# Antibody variants against an Arm DNA-binding domain-containing protein

Our target was an Arm DNA-binding domain-containing protein from Bacteroidota: MKSNFHLLFYIRKQKNYKGSTMPIYMRITVNGKRADMSAGRDCDPTKWNSHSGRGIGTKEEIKALNNYLDSLQTKLQNAHYRA

We began with this antibody Fv, its heavy (HC) and light (LC) chains each numbered sequentially: VH: EVQLQESGPSLVKPSQTLSLTCSVTGDSVSSLFWSWIRKFPGNKLEYMGYILLPSFTSYHPSLKSRISITRDTSKNQYYLQLNSVTTEDTATYYCARTQDGYWGQGTSVTVSS VL: DIVLTQSPATLSVTPGDSVSLSCRASQSVYELLHWYQQKSHESPRLLIKYADERMSGIPSRFSGSGSGTDFTLSINSVETEDFGMYFCQQLKAFSPTFGGGTKLEIK

This is the structural model for those sequences.
């Protein structure tokens, strides 16, 4: 397998946004080529762990977010490795 | 420099499948993000979908049941397949890498008996 | 589903006028909004990315502003080459969508 696949979920700092949540992005890297796109969810930055790329805590909305991100990661990894 | 060029039929009959090819030069289609967009006669744009990985695509909800986007890295091409077309699918079709603004010139497709 | 509503549908102006085009989202898209121009018989051209970042080669008379649900594309002193269609596009949803467009035409 020569393909390098890397997936990162992160929150991008928004210049003019004043809300309490921010969009989660995913960065996909395949063989040195990067694409960034919305992960389709948002999170309060104070409840985001940048090292794990997941929400912090046990509240139901955080659990649902983390389940969604887990599912998305699995889907992308399967799409890459089964190709 | 990245260049994209659409090719395919200009006339398709209702109920048939529309098949278009995008030929890419200047980068590999195995780089991530390749899209199809169409413009209807009333100047409305529709983002039809994209292919990110061979088995990872995202499609406009109204097209999900009849659209397929695929790629062939050996030919450096990617494809649109739209099944069961009607006259409402008459449009100019564009292939694009919208992340950094590379677009094909567009190909006009008429769906008519 | 995120709906983008562009207004007005048509904007008739004389060259030299300054104009503002509106795009309103049905839910917050943060700053994840692009503006495109499409002239007759041409492919769409990306003018502004992420609400206010003008693309290289785009004249400074074009500027974008806004965040959340309300966005504006401004054209200071419209030139004859500016007439055509203008579209906003949201990039928050997994499947991006376009607004209905504003036609900028000569009065």
């Amino acid at each position: 397998m020569k393909s390098n696949f890397h997936l990162l979920f992160y929150i991008r700092k928004q210049k003019n946004y004043k809300g309490s949540t921010m969009p989660i992005y995913m960065r996909i890297t395949v063989n040195g080529k990067r694409a960034d796109m919305s992960a389709g969810r948002d999170c309060d930055p104070t409840k985001w762990n940048s090292h794990s790329g997941r929400g912090i805590g046990t509240k139901e909305e955080i659990k649902a977010l983390n389940n969604y991100l887990d599912s998305l990661q699995t889907k992308l990894q399967n799409a890459h490795y089964r190709a | 420099e990245v260049q994209l060029q659409e090719s395919g039929p200009s006339l398709v009959k209702p109920s048939q499948t529309l098949s278009l090819t995008c030929s890419v030069t200047g980068d590999s289609v195995s780089s991530l993000f390749w899209s199809w967009i169409r413009k209807f006669p009333g100047n409305k744009l529709e983002y039809m979908g994209y292919i990110l990985l061979p088995s990872f695509t995202s499609y406009h909800p109204s097209l999900k049941s009849r659209i397929s986007i695929t790629r062939d890295t050996s030919k450096n091409q990617y494809y649109l397949q739209l099944n069961s077309v009607t006259t409402e699918d008459t449009a100019t079709y564009y292939c694009a890498r919208t992340q950094d603004g590379y677009w094909g010139q567009g190909t006009s497709v008429t769906v008519s008996s | 589903d995120i709906v983008l509503t562009q207004s007005p549908a048509t904007l008739s102006v004389t060259p030299g006028d300054s104009v503002s085009l509106s795009c309103r989202a049905s839910q917050s898209v943060y700053e994840l909004l692009h503006w495109y121009q499409q002239k007759s018989h041409e492919s769409p051209r990306l003018l502004i990315k992420y609400a206010d970042e003008r693309m290289s080669g785009i004249p400074s008379r074009f500027s974008g502003s806004g965040s959340g649900t309300d966005f504006t594309l401004s054209i200071n002193s419209v030139e004859t080459e500016d007439f055509g269609m203008y579209f906003c596009q949201q990039l928050k949803a997994f499947s991006p969508t376009f607004g209905g467009g504003t036609k900028l035409e000569i009065k």

Every structure and every change in binding I describe was predicted, not measured.

## 1. HC Asp27→Glu/Ser55→Glu

The HC Asp27→Glu/Ser55→Glu change was predicted to be neutral for binding. In CDR-H1, HC position 27 lost its salt bridge to target Lys33. In CDR-H2, HC Glu55 rested against target Ala79 and Arg82, where serine had only grazed Ala79. Elsewhere, a hydrogen bond appeared and some packing disappeared, so gains and losses may have cancelled. The starting design remained the running best.

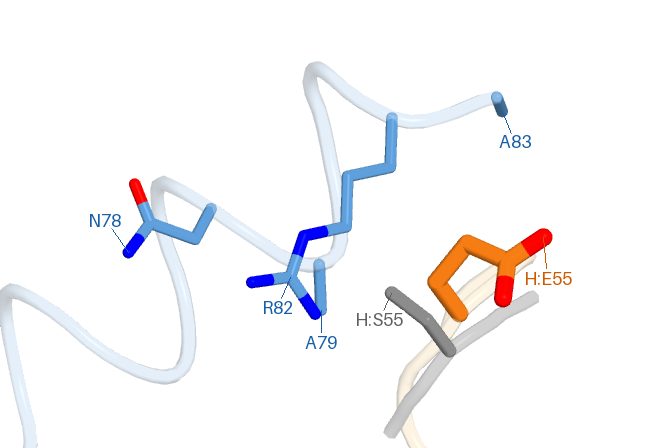
HC Ser55→Glu near target Ala79 and Arg82, with the old side chain gray, the new one orange and target residues blue. Only one of the repeated predictions is pictured each time, with dashes for its possible hydrogen bonds; the text counts only contacts that most of the models share.

## 2. LC Glu31→Val

Set against the running best, the LC Glu31→Val variant was indistinguishable in modelled binding. This CDR-L1 position kept target Gln14 but traded its packing and hydrogen bond at Asn16 for contact with Tyr17. LC Asp52 also lost its salt bridge to target Lys15. Perhaps the new nonpolar contact compensated, but valine was not kept.

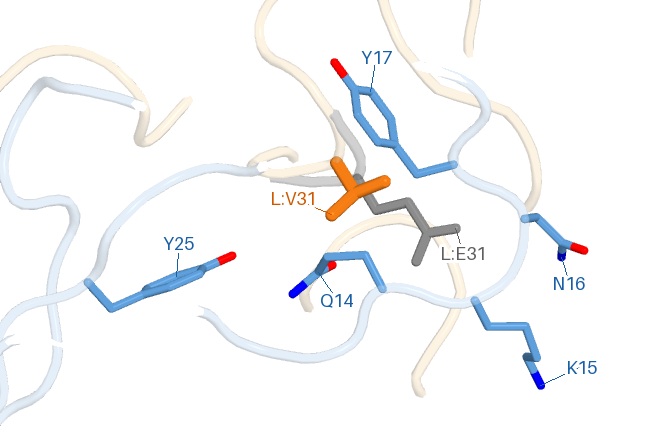
LC Glu31→Val near target Gln14, Asn16 and Tyr17.

## 3. LC Phe94→Leu

Introduced into the running best, LC Phe94→Leu produced a predicted gain in binding and was carried forward. In CDR-L3, phenylalanine had pressed against target Met26, Ala39 and Leu72. Leucine only brushed that area, while HC Leu53 gained contact with target Phe5. A smaller side chain may have let the partners settle differently, though the contacts alone did not explain the gain.

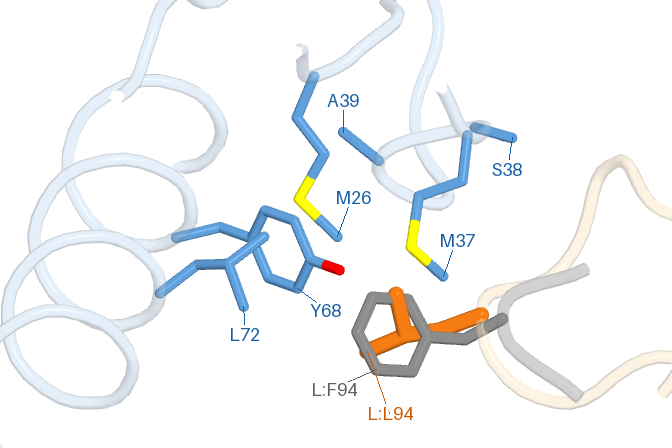
LC Phe94→Leu near target Met26, Ala39 and Leu72.

## 4. LC Glu31→Leu

Following LC Glu31→Leu, computed affinity decreased relative to the running best, so glutamate stayed. Both side chains lay against target Gln14, but neighbouring LC Tyr30 lost its packing and hydrogen bond with target Thr21, and HC Leu53 lost target Phe5. Since valine had been tolerated here, I suspect these indirect effects more than the missing charge.

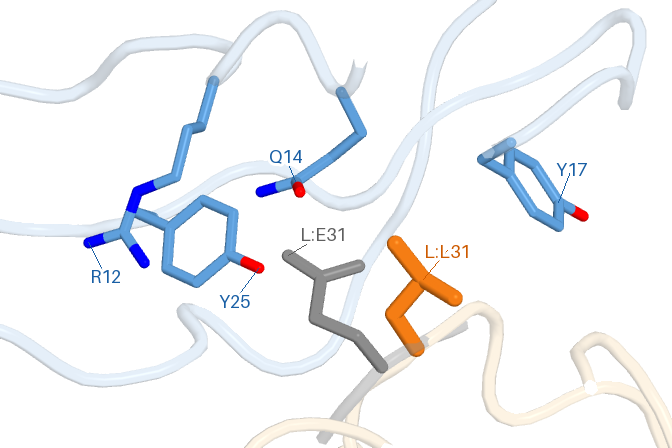
LC Glu31→Leu near target Arg12, Gln14 and Tyr17.

## 5. LC Lys92→Tyr

When the binder took on LC Lys92→Tyr, its predicted engagement with the target was greatly enhanced. This CDR-L3 lysine had formed a salt bridge with target Asp42 and a hydrogen bond from its own backbone to target Ser38. Tyrosine kept the latter, packed against target Pro23, Gly40 and Arg41, and added hydrogen bonds to the backbone of Gly40, Arg41 and Asp42.

A flat ring can lie close against a glycine-containing loop, and that fit apparently outweighed losing the salt bridge and some HC contacts. This became the running best.

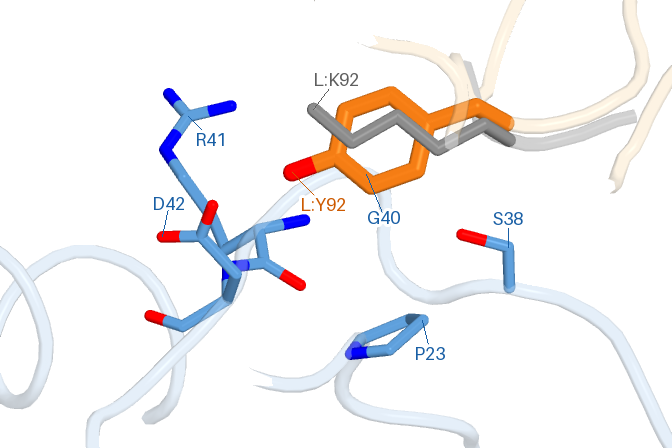
LC Lys92→Tyr near target Pro23, Gly40, Arg41 and Asp42.

## 6. HC Ser31→Gly/LC Tyr92→Phe

Applied together, HC Ser31→Gly/LC Tyr92→Phe yielded a binder predicted to match the running best, which stayed in place. HC position 31 only skimmed target Lys33 and Ala35 either way. LC Phe92 kept the ring packing and its own backbone hydrogen bonds, but lost the bonds to target Arg41 and Asp42. That suggested the ring mattered more than its hydroxyl.

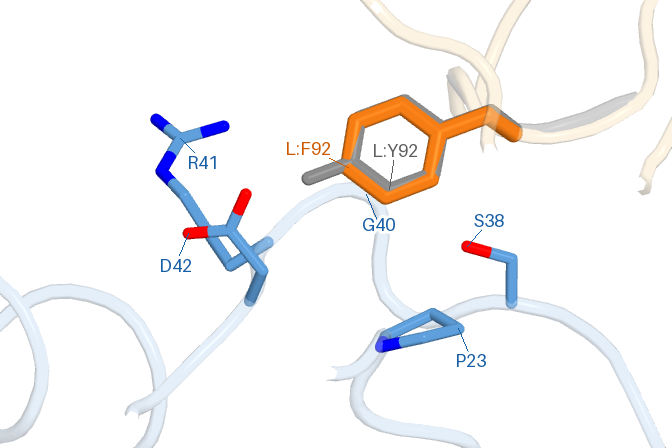
LC Tyr92→Phe near target Pro23, Gly40, Arg41 and Asp42.

## 7. LC Leu91→Asp

The LC Leu91→Asp substitution was neutral for computed binding and was not kept. Either residue at this CDR-L3 position made only glancing contact with target Ser38, probably explaining why such different chemistry mattered so little.

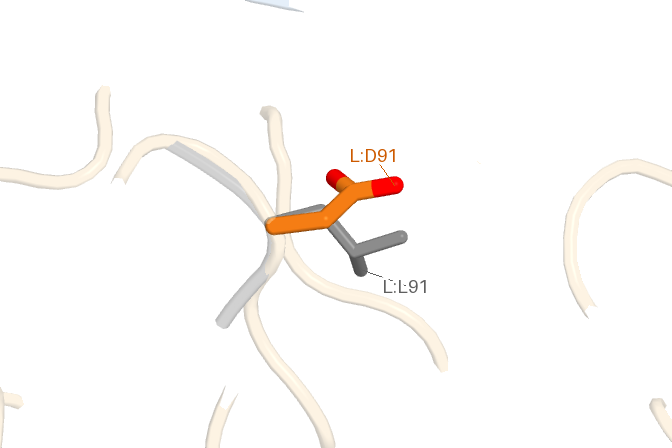
LC Leu91→Asp, with no target residue close enough to draw.

## 8. HC Ser58→Val

Compared with the running best, the HC Ser58→Val variant showed no difference in predicted binding. Neither side chain at this CDR-H2 position touched the target consistently, so valine presumably had nothing to bury itself against. Serine stayed.

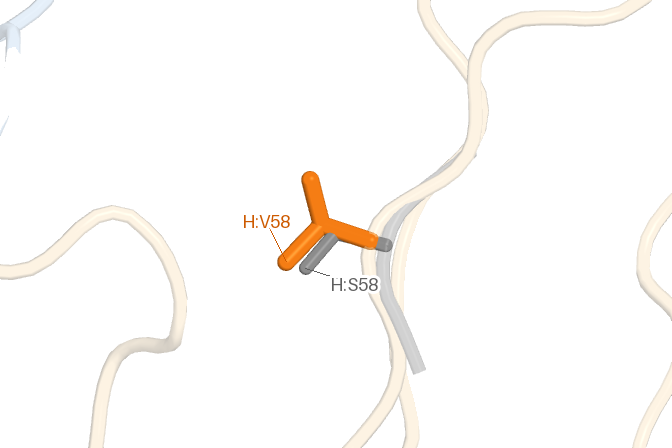
HC Ser58→Val, with no target residue near enough to show.

## 9. LC Leu32→His/Tyr92→Asn

Introducing LC Leu32→His/Tyr92→Asn into the running best produced a large predicted loss in binding, and the pair was discarded. LC Leu32 had leaned on target Tyr25, and LC Tyr92 on the loop around target Gly40. The variant could not be placed reliably, so I have no new contacts to describe. Losing the ring was a plausible cause, but this pair could not apportion the blame.

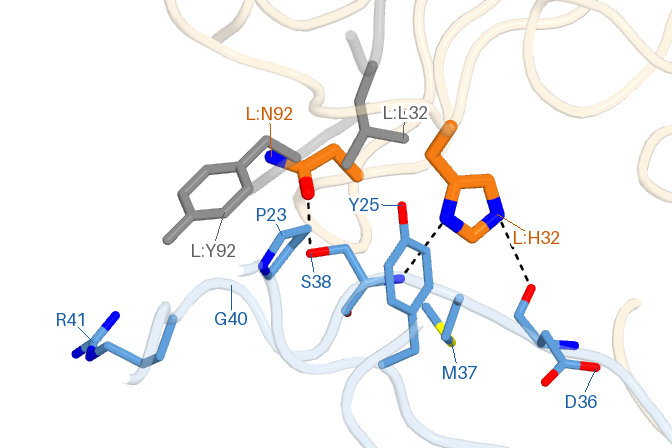
LC Leu32→His/Tyr92→Asn near target Pro23, Tyr25, Ser38 and Gly40.

## 10. HC Phe33→Val

With HC Phe33→Val, the binder's expected engagement was preserved. The CDR-H1 phenylalanine had sat against target Met37, which the shorter valine scarcely reached. That packing therefore seemed dispensable, although phenylalanine was retained.

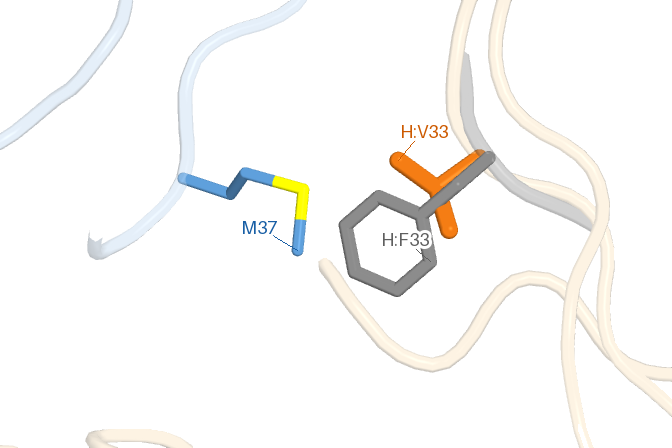
HC Phe33→Val beside target Met37.

## 11. LC Leu32→Phe

LC Leu32→Phe yielded a binder modelled as equivalent to the running best. In CDR-L1, leucine had contacted target Tyr25, and the larger ring reached Pro23 and Ser38 as well. Covering more surface brought no evident benefit, so the substitution was left behind.

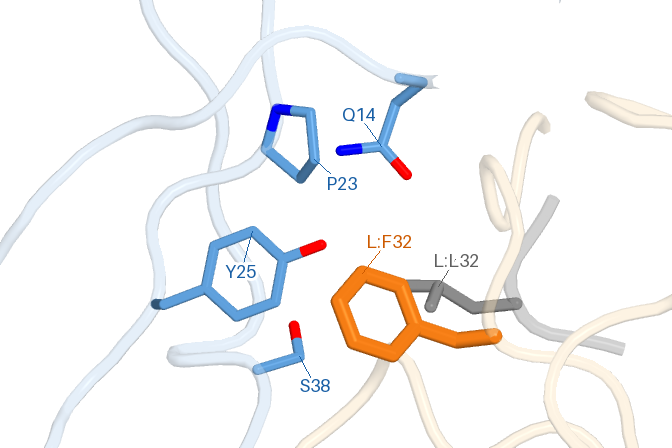
LC Leu32→Phe near target Pro23, Tyr25 and Ser38.

## 12. HC Pro54→Gly/LC Leu32→Asn

The HC Pro54→Gly/LC Leu32→Asn change was neutral for predicted binding and was not adopted. HC position 54 exchanged packing against target Phe5 and His80 for a backbone hydrogen bond with Ala79. LC Asn32 stayed against target Tyr25 and added a hydrogen bond to it. With contacts also shifting elsewhere, opposing effects could have been hidden.

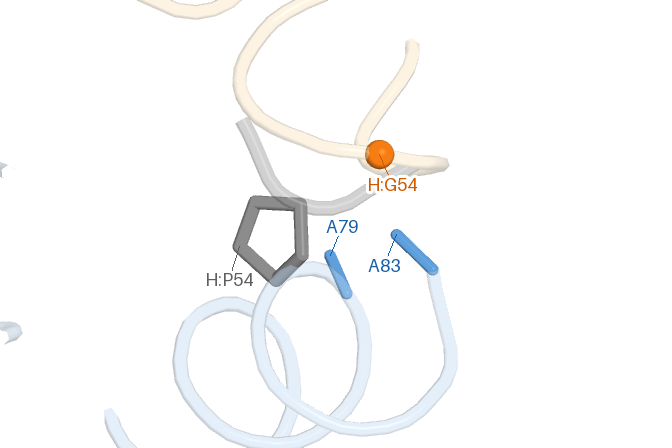
HC Pro54→Gly near target Ala79 and Ala83, with the old binder laid onto the new pose.

## 13. LC Ala93→Ser

Set beside the running best, the LC Ala93→Ser variant was indistinguishable in computed binding. Both CDR-L3 residues merely brushed target Gly40, and the added hydroxyl found no steady partner on the target. Alanine remained.

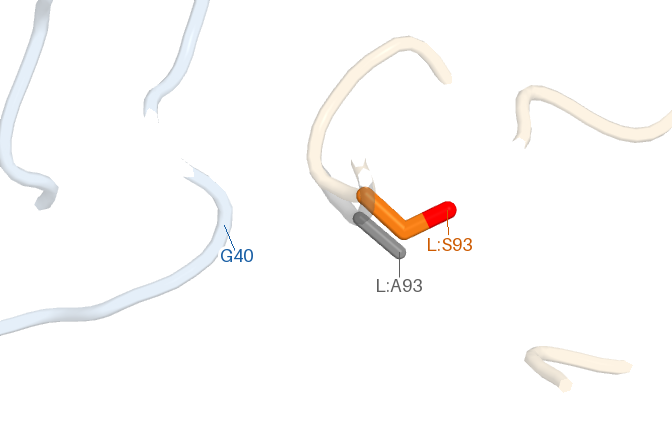
LC Ala93→Ser beside target Gly40.

## 14. HC Phe56→Trp

Placed in the running best, HC Phe56→Trp produced no net change in predicted binding. This CDR-H2 ring already lay along a target helix at Leu72, Lys75 and Leu76. Tryptophan extended to Ala79, while LC Tyr92 lost its hydrogen bond to target Asp42. Phenylalanine appeared sufficient and was kept.

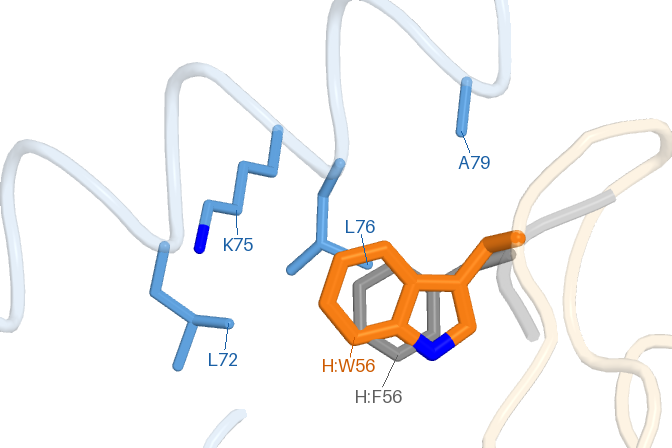
HC Phe56→Trp near target Leu72, Lys75, Leu76 and Ala79.

## 15. LC Tyr92→Asp

After LC Tyr92→Asp, modelled affinity fell far below that of the running best, so tyrosine stayed. No trustworthy arrangement of the complex emerged, but this time a single substitution was responsible. My inference is that a short, charged side chain could not replace the ring against target Pro23, Gly40 and Arg41, and may also have been repelled by Asp42.

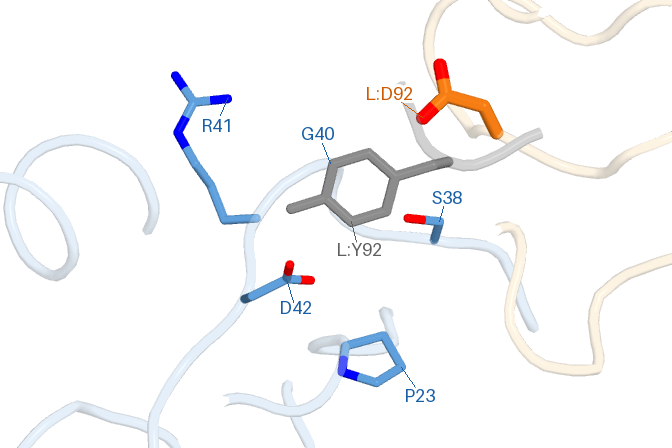
LC Tyr92→Asp near target Pro23, Gly40, Arg41 and Asp42.

## 16. LC Leu32→Asp/Leu91→Asp

Once the binder took on LC Leu32→Asp/Leu91→Asp, its predicted engagement was enhanced, and both substitutions entered the running best. LC Asp32 kept the packing against target Tyr25 and added a hydrogen bond, while LC position 91 still hardly reached target Ser38. LC Tyr50 gained contacts with target Arg12 and Lys15, though LC Tyr92 lost its bond to target Asp42.

Remember that LC Asp91 alone had been neutral. That pointed toward LC Asp32, although it was never tried alone and might need its partner. Asparagine there had also bonded to target Tyr25, in a pair that brought no gain, so negative charge near the target's basic residues may have contributed.

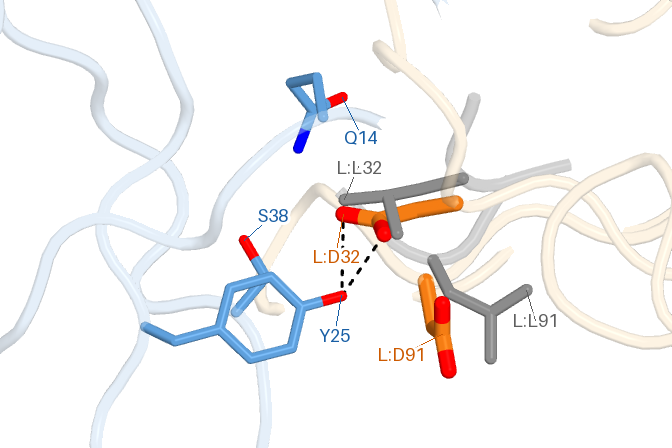
LC Leu32→Asp/Leu91→Asp near target Gln14, Tyr25 and Ser38.

## 17. LC Asp91→Ser

Applied to this binder, LC Asp91→Ser yielded predicted binding equivalent to the running best and was not carried forward. Serine, like aspartate, only grazed target Ser38. The preceding gain therefore seemed not to require a charge at LC position 91.

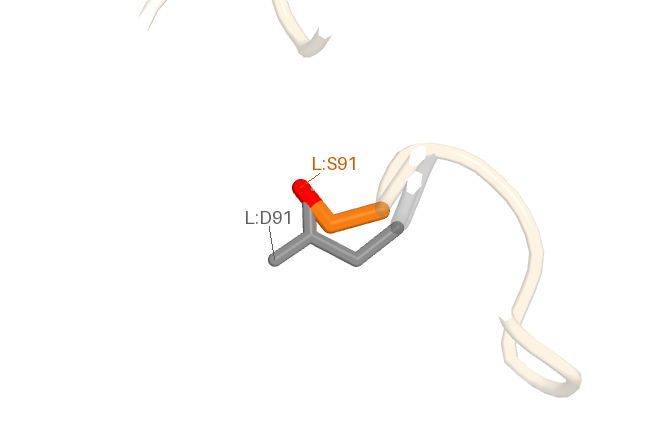
LC Asp91→Ser, with no target residue close enough to appear.

## What the predictions favored

The best design overall carried LC Leu32→Asp/Leu91→Asp/Lys92→Tyr/Phe94→Leu with an unchanged HC, and was predicted to bind far better than the start: VH: EVQLQESGPSLVKPSQTLSLTCSVTGDSVSSLFWSWIRKFPGNKLEYMGYILLPSFTSYHPSLKSRISITRDTSKNQYYLQLNSVTTEDTATYYCARTQDGYWGQGTSVTVSS VL: DIVLTQSPATLSVTPGDSVSLSCRASQSVYEDLHWYQQKSHESPRLLIKYADERMSGIPSRFSGSGSGTDFTLSINSVETEDFGMYFCQQDYALSPTFGGGTKLEIK

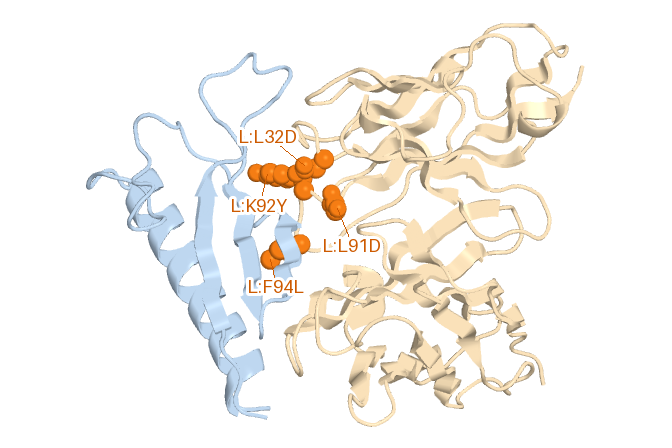
The whole final complex, with the target pale blue, the binder pale orange and side chains that differ from the start as orange spheres.

So what did this target want? Above all, the predictions favored an aromatic ring at LC position 92, lying against target Pro23, Gly40 and Arg41, with backbone hydrogen bonds to Ser38 and Gly40. They preferred leucine to phenylalanine at LC position 94 and, on less direct evidence, favored aspartate at LC position 32, bonded to target Tyr25.

Around these, LC Tyr30 covered target Thr21 to Pro23, while LC Glu31 hydrogen-bonded to the backbone of target Lys15 and Asn16. LC Asp52 and LC Glu53 formed salt bridges with that lysine. The HC supplied mostly hydrophobic packing, notably HC Leu53 and HC Phe56 along the target helix from Leu72 to Ala79.

The predictions argued against leucine at LC position 31 and, most strongly, against short polar residues at LC position 92, with aspartate the clearest case. Extra bulk at LC position 32 or HC position 56 added contacts without improving expected binding.